Reading the interface of a minibinder, one step at a time

The target is a bacterial protein containing a polymerase beta nucleotidyltransferase domain: MTVKLEYKEQLILIIHKYLPMATIYLFGSRARGDHSSTSDIDLAVDAGAPIAFSLLLKILSEIDGSTIPMKVDVVDMNSASEAIKESIKREGIIWTK

The starting design is an 89-residue helical minibinder: SKEKIKEVAEKLIKYLEEEYKKAPGDDARQILRTGSALQQLMNDPDDIRIMKKVLSRLKELLKSADEEDRELIEEAIKIIEEMLEEAEQ

Folding the sequences together gives this model.
């Protein structure tokens, strides 16, 4: 469908390992439904405050080392532009509680 | 050498952190991808695939870098090219 369940669960596990309270949104083409099977997975992460740069790099490095075949981009919701924040709130699909 | 690339990668990650603060939104994507690749190289400095990924990312970064930042990026490129040559022998 939007993202294979196996990949969704793996991404949530990786992110919540470092940010256990973060809300994770799917956004972009997969959230809009205009994607292909090879489209990037675009995630927005809301940790309640800006995510430390070094921590965000660790999360991305672990995602890149996973078996997920498509590219995964992660946006820090609390560091994003207002335009991007509004887009995520408008079209985002919440993956976590 | 492995110690030398670690030192340069740490300096580059600090540089990228400063660029990240200036580049809200979509511009941050390439900064994050380059930083992630550098982190991977520091974690596994013998991996030829990671060396090639970092080299590609740094060459792209160089195209948009300010004059004052170019020397650090060029130094990292040179070190990685030497590491790749040694790995191919």
């Amino acid at each position: 469908m939007t993202v294979k369940l196996e990949y969704k669960e793996q991404l949530i596990l990786i992110i919540h390992k470092y940010l256990p309270m973060a809300t994770i949104y799917l956004f972009g083409s997969r959230a809009r439904g205009d994607h292909s099977s090879t489209s990037d997975i675009d995630l927005a992460v809301d940790a309640g405050a800006p995510i430390a740069f070094s921590l965000l790099l660790k999360i991305l490095s672990e995602i890149d080392g996973s078996t997920i075949p498509m590219k995964v981009d992660v946006v820090d919701m609390n560091s994003a532009s207002e335009a991007i924040k509004e887009s995520i709130k408008r079209e985002g699909i919440i993956w976590t509680k | 050498s492995k110690e030398k690339i670690k030192e340069v990668a740490e300096k580059l990650i600090k540089y990228l952190e400063e660029e990240y603060k200036k580049a809200p939104g979509d511009d941050a994507r390439q900064i994050l991808r380059t930083g992630s690749a550098l982190q991977q190289l520091m974690n596994d400095p013998d991996d030829i695939r990671i060396m090639k990924k970092v080299l590609s990312r740094l060459k792209e970064l160089l195209k948009s870098a300010d004059e004052e930042d170019r020397e650090l990026i060029e130094e990292a490129i040179k070190i990685i090219e030497e590491m790749l040559e040694e790995a191919e022998q």

The site includes a target helix bearing the hydrophobic F53, L56, L57 and L60, followed by the polar S61 and D64. Nearby lie the target's D40, K71 and D73, and a stretch from S79 to I84. The binder approaches with its first two helices. All structures here are predicted, and every verdict on binding is computed from them, not measured.

Each step is compared with the best design so far, and its substitutions are kept only if it ranks higher.

Problem 1. D26Y/R33K alters the binder's second helix. D26 has no steady target contact, while R33 forms salt bridges with target D40 and D73, close to the like charge of target K71. How does the pair rank?

Solution. It ranks lower. Y26 makes no steady contact, K33 bridges only to target D73, and binder R29 loses its own bridge to D73. The thinner charge network may matter, but the two substitutions cannot be separated.

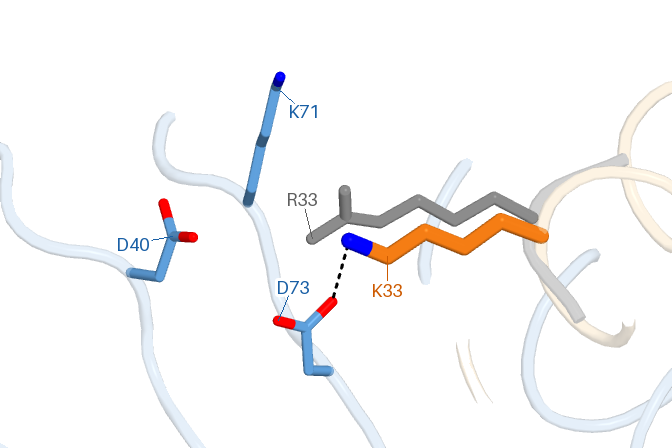
R33K beside target D40, K71 and D73, with the old side chain gray, the new one orange and target residues blue. Here and below, any dashes link polar atoms that lie close in one sampled model; the discussion ignores those that don't recur across predictions.

Problem 2. Binder L32, in the second helix, packs against target F53, L56 and L60. What does L32N do?

Solution. The calculation disfavors it. Of those three contacts, asparagine keeps only L60. A shorter, polar side chain probably covers this hydrophobic patch poorly.

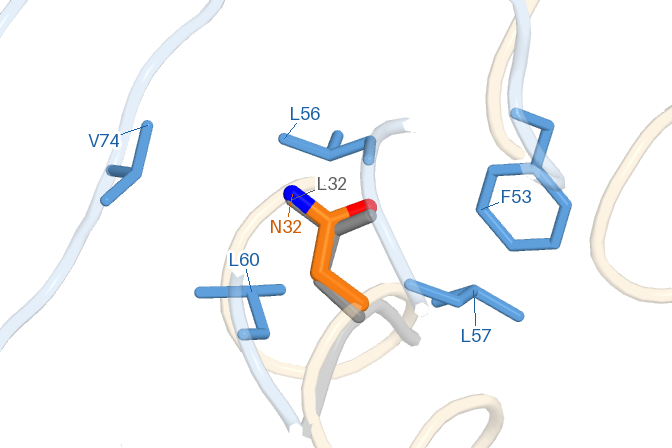
L32N with target F53, L56, L57, L60 and V74.

Problem 3. Binder Y20, in the first helix, rests against target F53. How does Y20L compare?

Solution. It ranks lower. Leucine still touches F53, but binder I31 no longer does. The larger aromatic ring may help organize the side chains surrounding the target's phenylalanine.

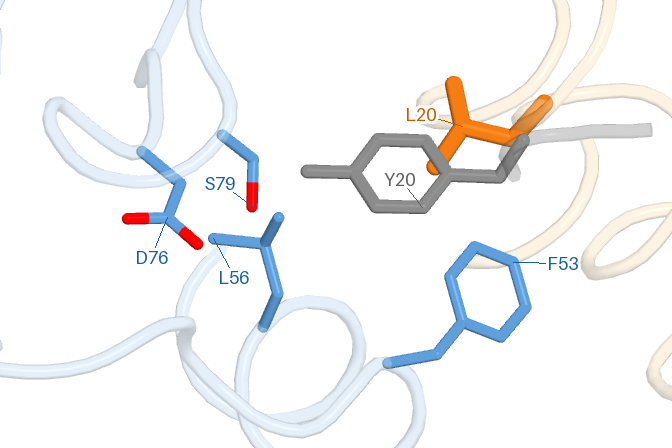
Y20L with target F53, L56, D76 and S79.

Problem 4. P24H/R33Y replaces a binder loop proline that has no steady target contact, along with the arginine bridging to target D40 and D73. What is the outcome?

Solution. The pair is disfavored. H24 makes no steady contact, and Y33 offers target D73 a hydrogen bond in place of a salt bridge. Target D64 loses binder S36 but gains binder Q40 and K53. This step alone cannot say which substitution is responsible.

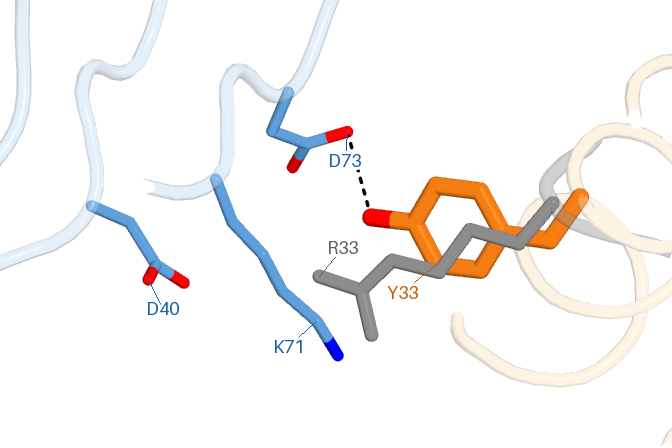
R33Y with target D40, K71 and D73.

Problem 5. Binder E17, in the first helix, also lies against target F53. Where does E17L rank?

Solution. It ranks lower, although leucine might seem a natural partner for an aromatic ring. L17 touches F53, but neighboring binder L16 loses that contact. Extra hydrophobicity may simply disturb the existing fit.

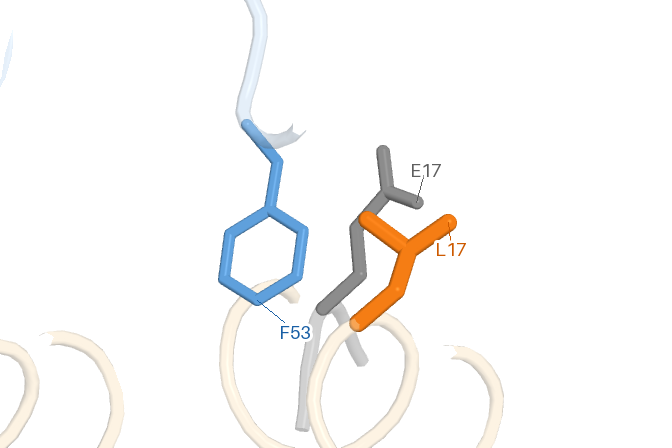
E17L beside target F53.

Problem 6. This step makes R33Y alone, replacing the binder arginine that pairs with target D40 and D73. What happens?

Solution. The ranking is about unchanged. Y33 only grazes target K71, V72 and D73, while binder K53 gains a salt bridge to target D64. The arginine's bridges therefore seem replaceable, and the loss in step 4 points toward P24H or the combination.

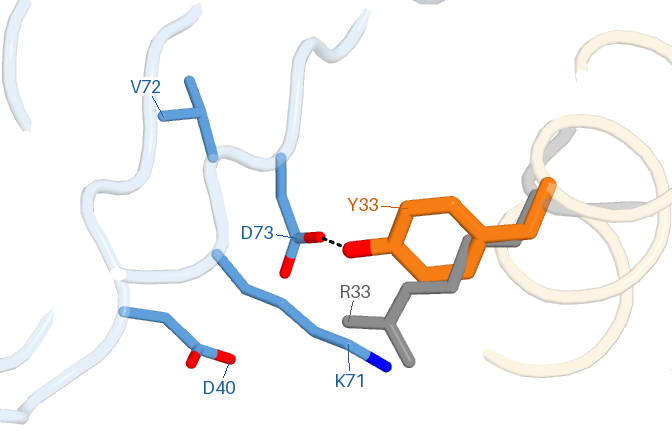
R33Y with target D40, K71, V72 and D73.

Problem 7. E17Q/D26T removes two negative charges from the binder. E17 touches target F53, and D26 has no steady partner on the target. How does the design fare?

Solution. It ranks lower. Q17 keeps the F53 contact, T26 gains none, and binder I13 comes away from target L57. Each position has now changed in two disfavored steps, but the contacts give no clear reason.

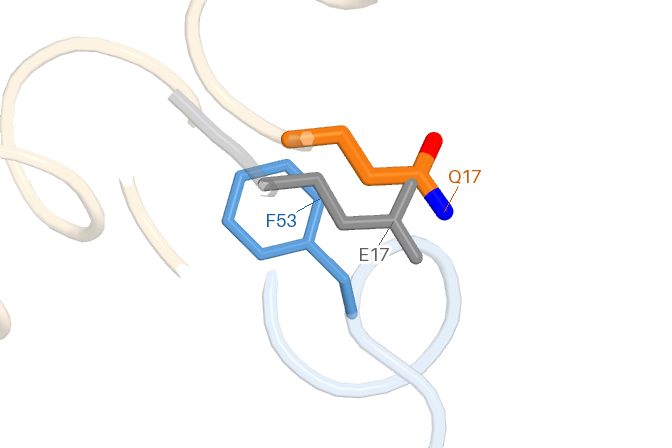
E17Q beside target F53.

Problem 8. Binder G25, at the start of the second helix, barely reaches target S81 and I84. What follows from G25D?

Solution. The calculation favors it, and G25D is carried forward. Aspartate hydrogen-bonds to both the backbone and side chain of target S81 and packs against I84. A short carboxylate suits these hydrogen-bond donors and probably adds an anchor that glycine could not supply.

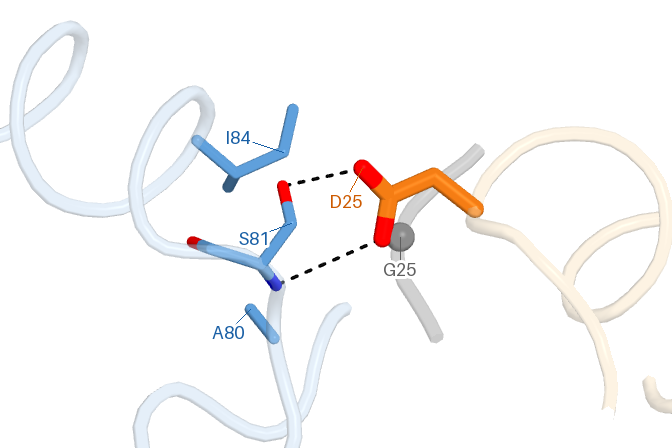
G25D with target A80, S81 and I84.

Problem 9. In the best design so far, binder I13, in the first helix, packs against target F53 and L57, and binder L32 against F53, L56 and L60. How does I13V/L32H compare?

Solution. It ranks far lower. V13 only brushes its former partners, and H32 keeps target L56 and L60 but loses F53. Shortening one side chain and making the other more polar probably loosens the hydrophobic center from two sides.

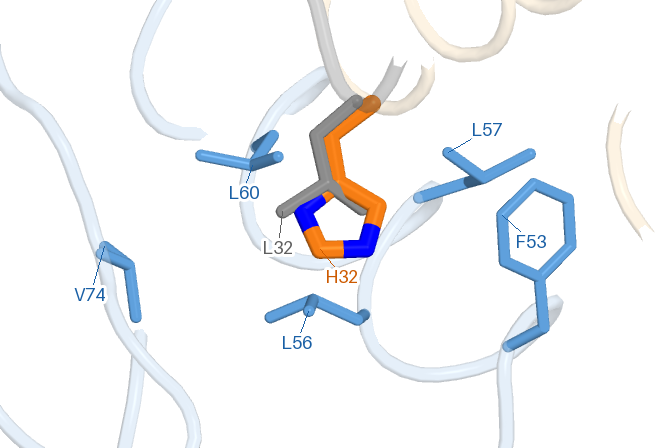
L32H with target F53, L56, L57, L60 and V74.

Problem 10. S36K/Q39E changes the binder's second helix. S36 touches target L60 and hydrogen-bonds to D64 and the backbone of S61, while Q39 lies against target S61. What is the result?

Solution. The calculation has no real preference. K36 runs along target L60, S61 and D64, forming a salt bridge with D64, and E39 touches target L57. The new bridge may only make up for the serine's lost hydrogen bonds, or Q39E may offset it.

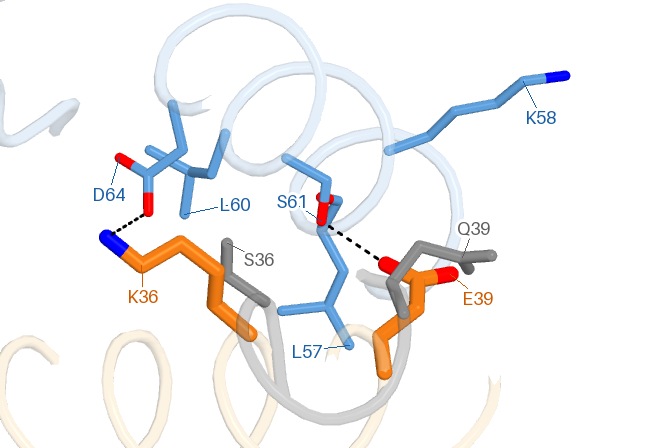
S36K/Q39E with target L57, K58, L60, S61 and D64.

Problem 11. I13H/L32Y puts rings at two binder positions: I13, which contacts target F53 and L57, and L32, which contacts target F53, L56 and L60. How does it rank?

Solution. This pair is strongly disfavored. H13 touches target F53 and S54 but loses L57. Y32 gains a hydrogen bond to the backbone of target V74 but loses F53, as asparagine and histidine did at this position. A polar contact seems a poor exchange for that packing, though I13H may share the blame.

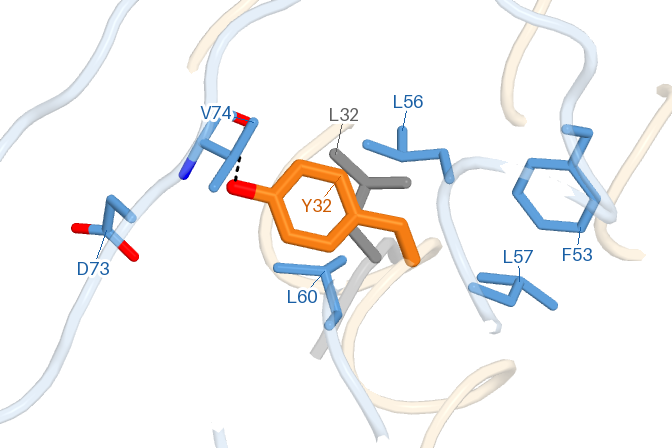
L32Y with target F53, L56, L57, L60, D73 and V74.

Problem 12. Binder N43 makes only glancing contact with target S61. What does N43G do?

Solution. It leaves the ranking about where it was. Glycine has no steady target contact, which suggests that the asparagine contributes little at this edge of the interface.

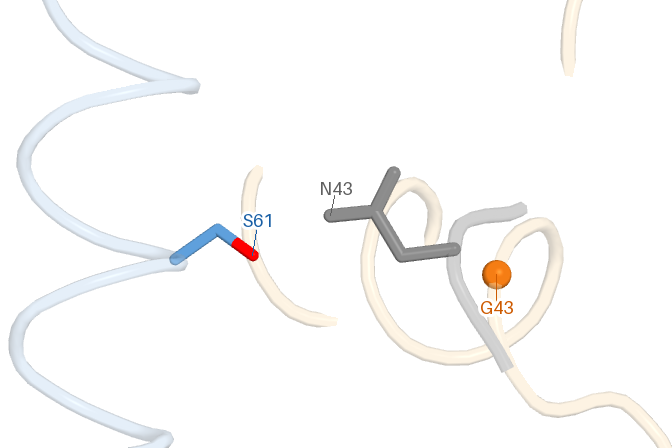
N43G beside target S61.

Problem 13. Binder L16 packs against target F53, and binder L32 against F53, L56 and L60. Where does L16Y/L32M fall?

Solution. It ranks about level with the best design so far. Y16 hardly touches target F53, but M32 keeps all three of leucine's partners and adds L57. Flexible, nonpolar methionine appears to suit the patch, although a gain at one position could hide a loss at the other.

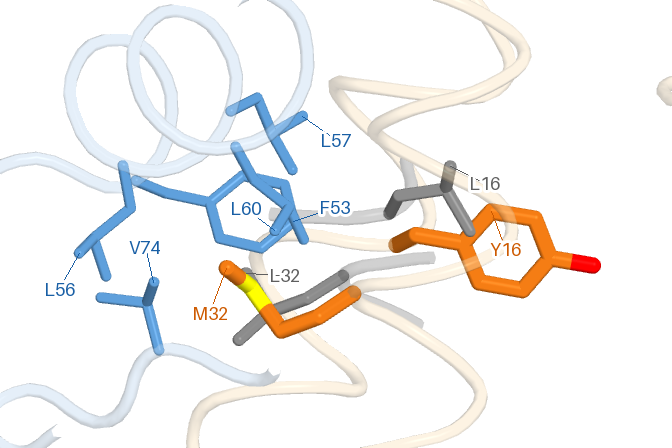
L32M and L16Y with target F53, L56, L57, L60 and V74.

Problem 14. A37Y/E71P changes the binder's second and fourth helices, where neither original residue has a steady target contact. What is the outcome?

Solution. The pair ranks higher, and both substitutions are kept. Y37 just reaches target D64, and P71 makes no steady contact. Elsewhere, binder D25 adds packing against target S81, Q39 meets target L57, and Q40 hydrogen-bonds to target D64, while binder I13 loses target F53. A small change in how the binder sits may explain the gain, but neither substitution can be credited alone.

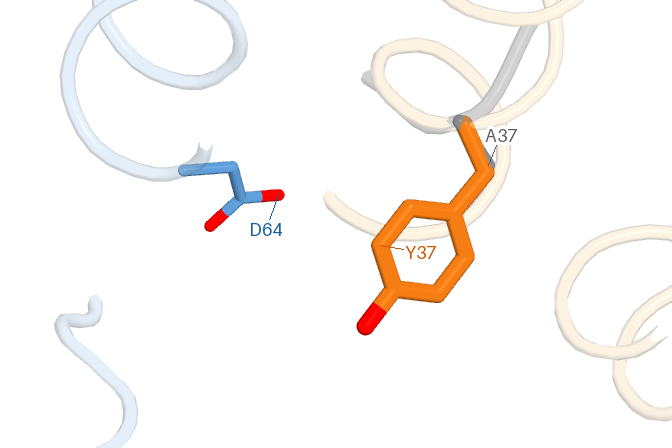
A37Y beside target D64.

Problem 15. S36K/Q39E is applied to this updated design. Binder S36 now touches target L60 and hydrogen-bonds through its own backbone to S61. Binder Q39 touches target L57 and hydrogen-bonds to S61 and the backbone of K58. How does the pair fare here?

Solution. Again the ranking hardly moves. K36 forms its salt bridge with target D64, while E39 keeps target L57 and the K58 backbone but loses the bond to S61. Gains and losses may roughly cancel.

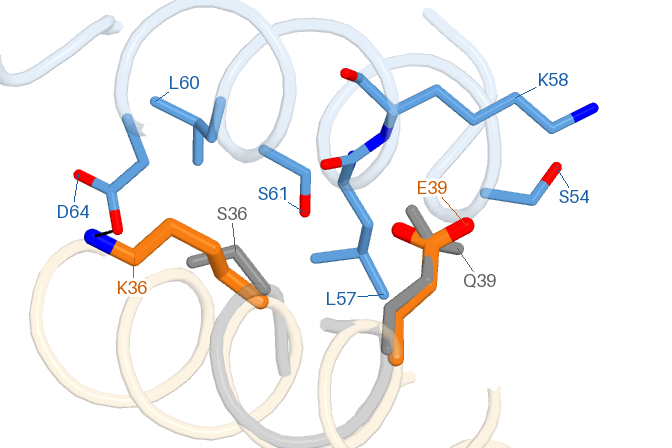
S36K/Q39E with target S54, L57, K58, L60, S61 and D64.

Problem 16. V54K/L72M alters the binder's third and fourth helices, at positions with no steady target contact. What happens?

Solution. The design ranks far lower. Neither new residue engages the target, and the loss of binder Q39's contact with target L57 seems too small an explanation. The substitutions may disturb the binder's own packing, especially if the charged lysine replaces a buried valine.

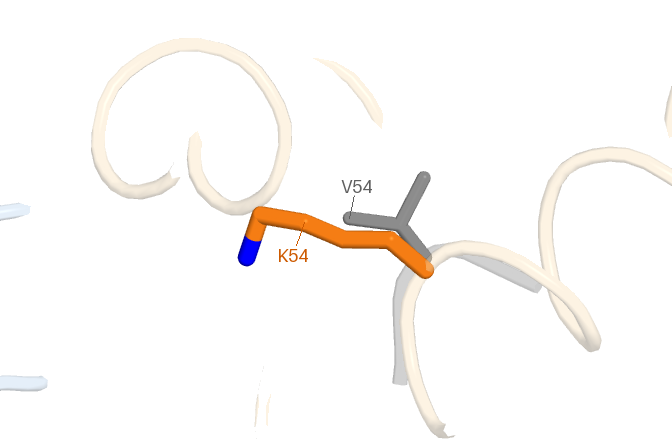
V54K, with no target residue close enough to be drawn.

Problem 17. Binder S36 contacts target L60 and S61, while binder Q40, a helical turn along, lies against target S61 and hydrogen-bonds to D64. How does S36K/Q40F compare?

Solution. The calculation disfavors it. K36 again bridges to target D64, and F40 packs against S61 and D64 without a hydrogen bond. Since S36K was tolerated alongside Q39E, the likelier cause is a nonpolar ring placed against a serine and an aspartate.

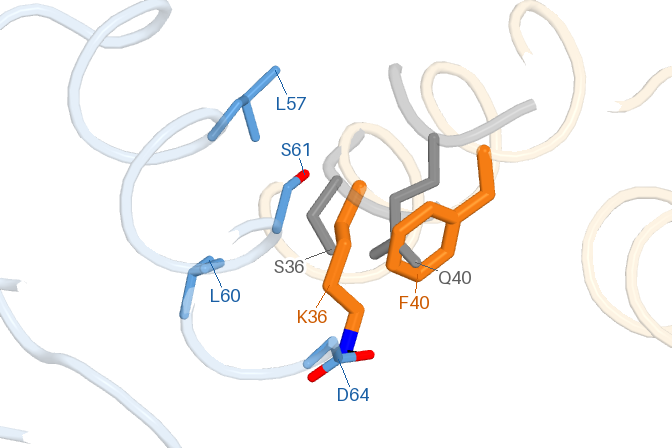
S36K/Q40F with target L57, L60, S61 and D64.

Problem 18. Binder Y37 has only a light contact with target D64. What does Y37R do?

Solution. It ranks lower, even though arginine forms a salt bridge with D64. Binder Q40 loses its hydrogen bond to that aspartate, and binder Q39 leaves target L57, undoing two contacts gained in step 14. The arginine may compete for D64 and unsettle its neighbors.

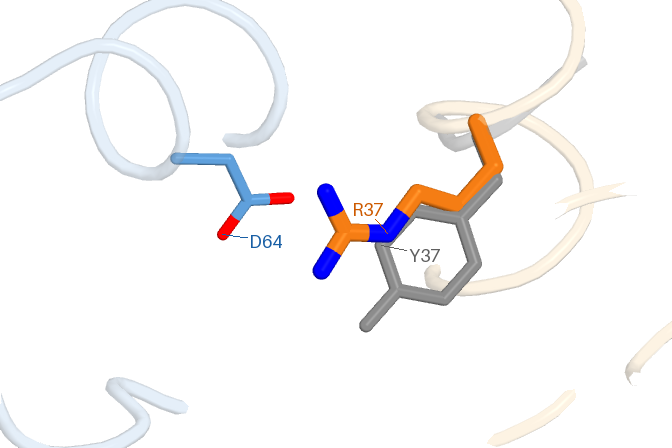
Y37R beside target D64.

Problem 19. A28K/S36K puts two lysines in the binder's second helix. A28 has no steady target contact, and S36 contacts target L60 and S61. How does this step rank?

Solution. It is favored by the calculation, and both substitutions are kept. K28 grazes target S79, while K36 packs along L60, S61 and D64 and forms the D64 salt bridge. Binder I13 regains target F53 and Q40 gains a hydrogen bond to target S61, though binder Y20 loses target L56. Lysine's long stem and charged tip plausibly suit this border between hydrophobic and acidic surface, but S36K was never tested alone, so the credit belongs to the pair.

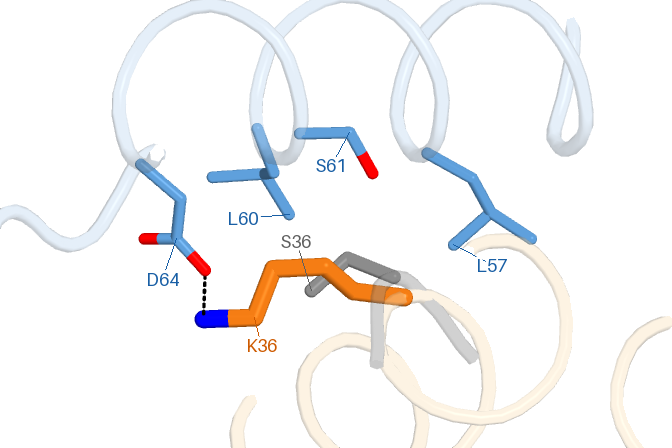
S36K with target L57, L60, S61 and D64.

The best design overall carries G25D/A28K/S36K/A37Y/E71P. It ranks far higher than the start, and its interface is predicted with confidence. Its sequence is: SKEKIKEVAEKLIKYLEEEYKKAPDDDKRQILRTGKYLQQLMNDPDDIRIMKKVLSRLKELLKSADEEDRPLIEEAIKIIEEMLEEAEQ

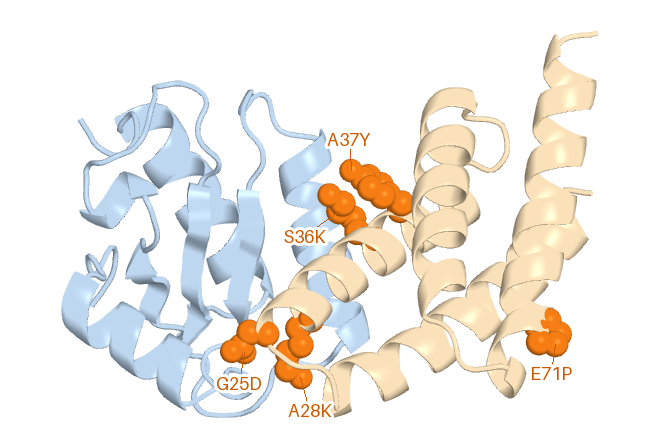
The final complex, with the target pale blue, the binder pale orange and the side chains that differ from the start as orange spheres.

For this target, the predictions favor a close hydrophobic fit around F53, L56 and L60. Binder I13, L16, E17, Y20, I31 and L32 all meet target F53. Position 32 does best with a nonpolar, nonaromatic side chain, either leucine or possibly methionine, and every variant there that lost F53 belonged to a lower-ranked design. Tyrosine at 20 and glutamate at 17 are both preferred to leucine.

Around that center, the predictions favor well-placed polar groups. Binder aspartate at 25, the one gain traced to a single substitution, engages target S81. Lysine at 36, favored together with K28, pairs with target D64, and glutamine at 40 hydrogen-bonds to target S61 and D64. At 37, tyrosine is preferred to arginine. Binder R29 and R33 pair with target D73, although position 33 tolerates tyrosine and position 43 seems to need no side chain.

The calculations argue against polar groups at binder position 32, probably against a nonpolar ring at 40, and against adding a salt bridge at the expense of neighboring contacts. They also advise care with binder residues such as V54 and L72, which make no steady target contact but may support the helices that do.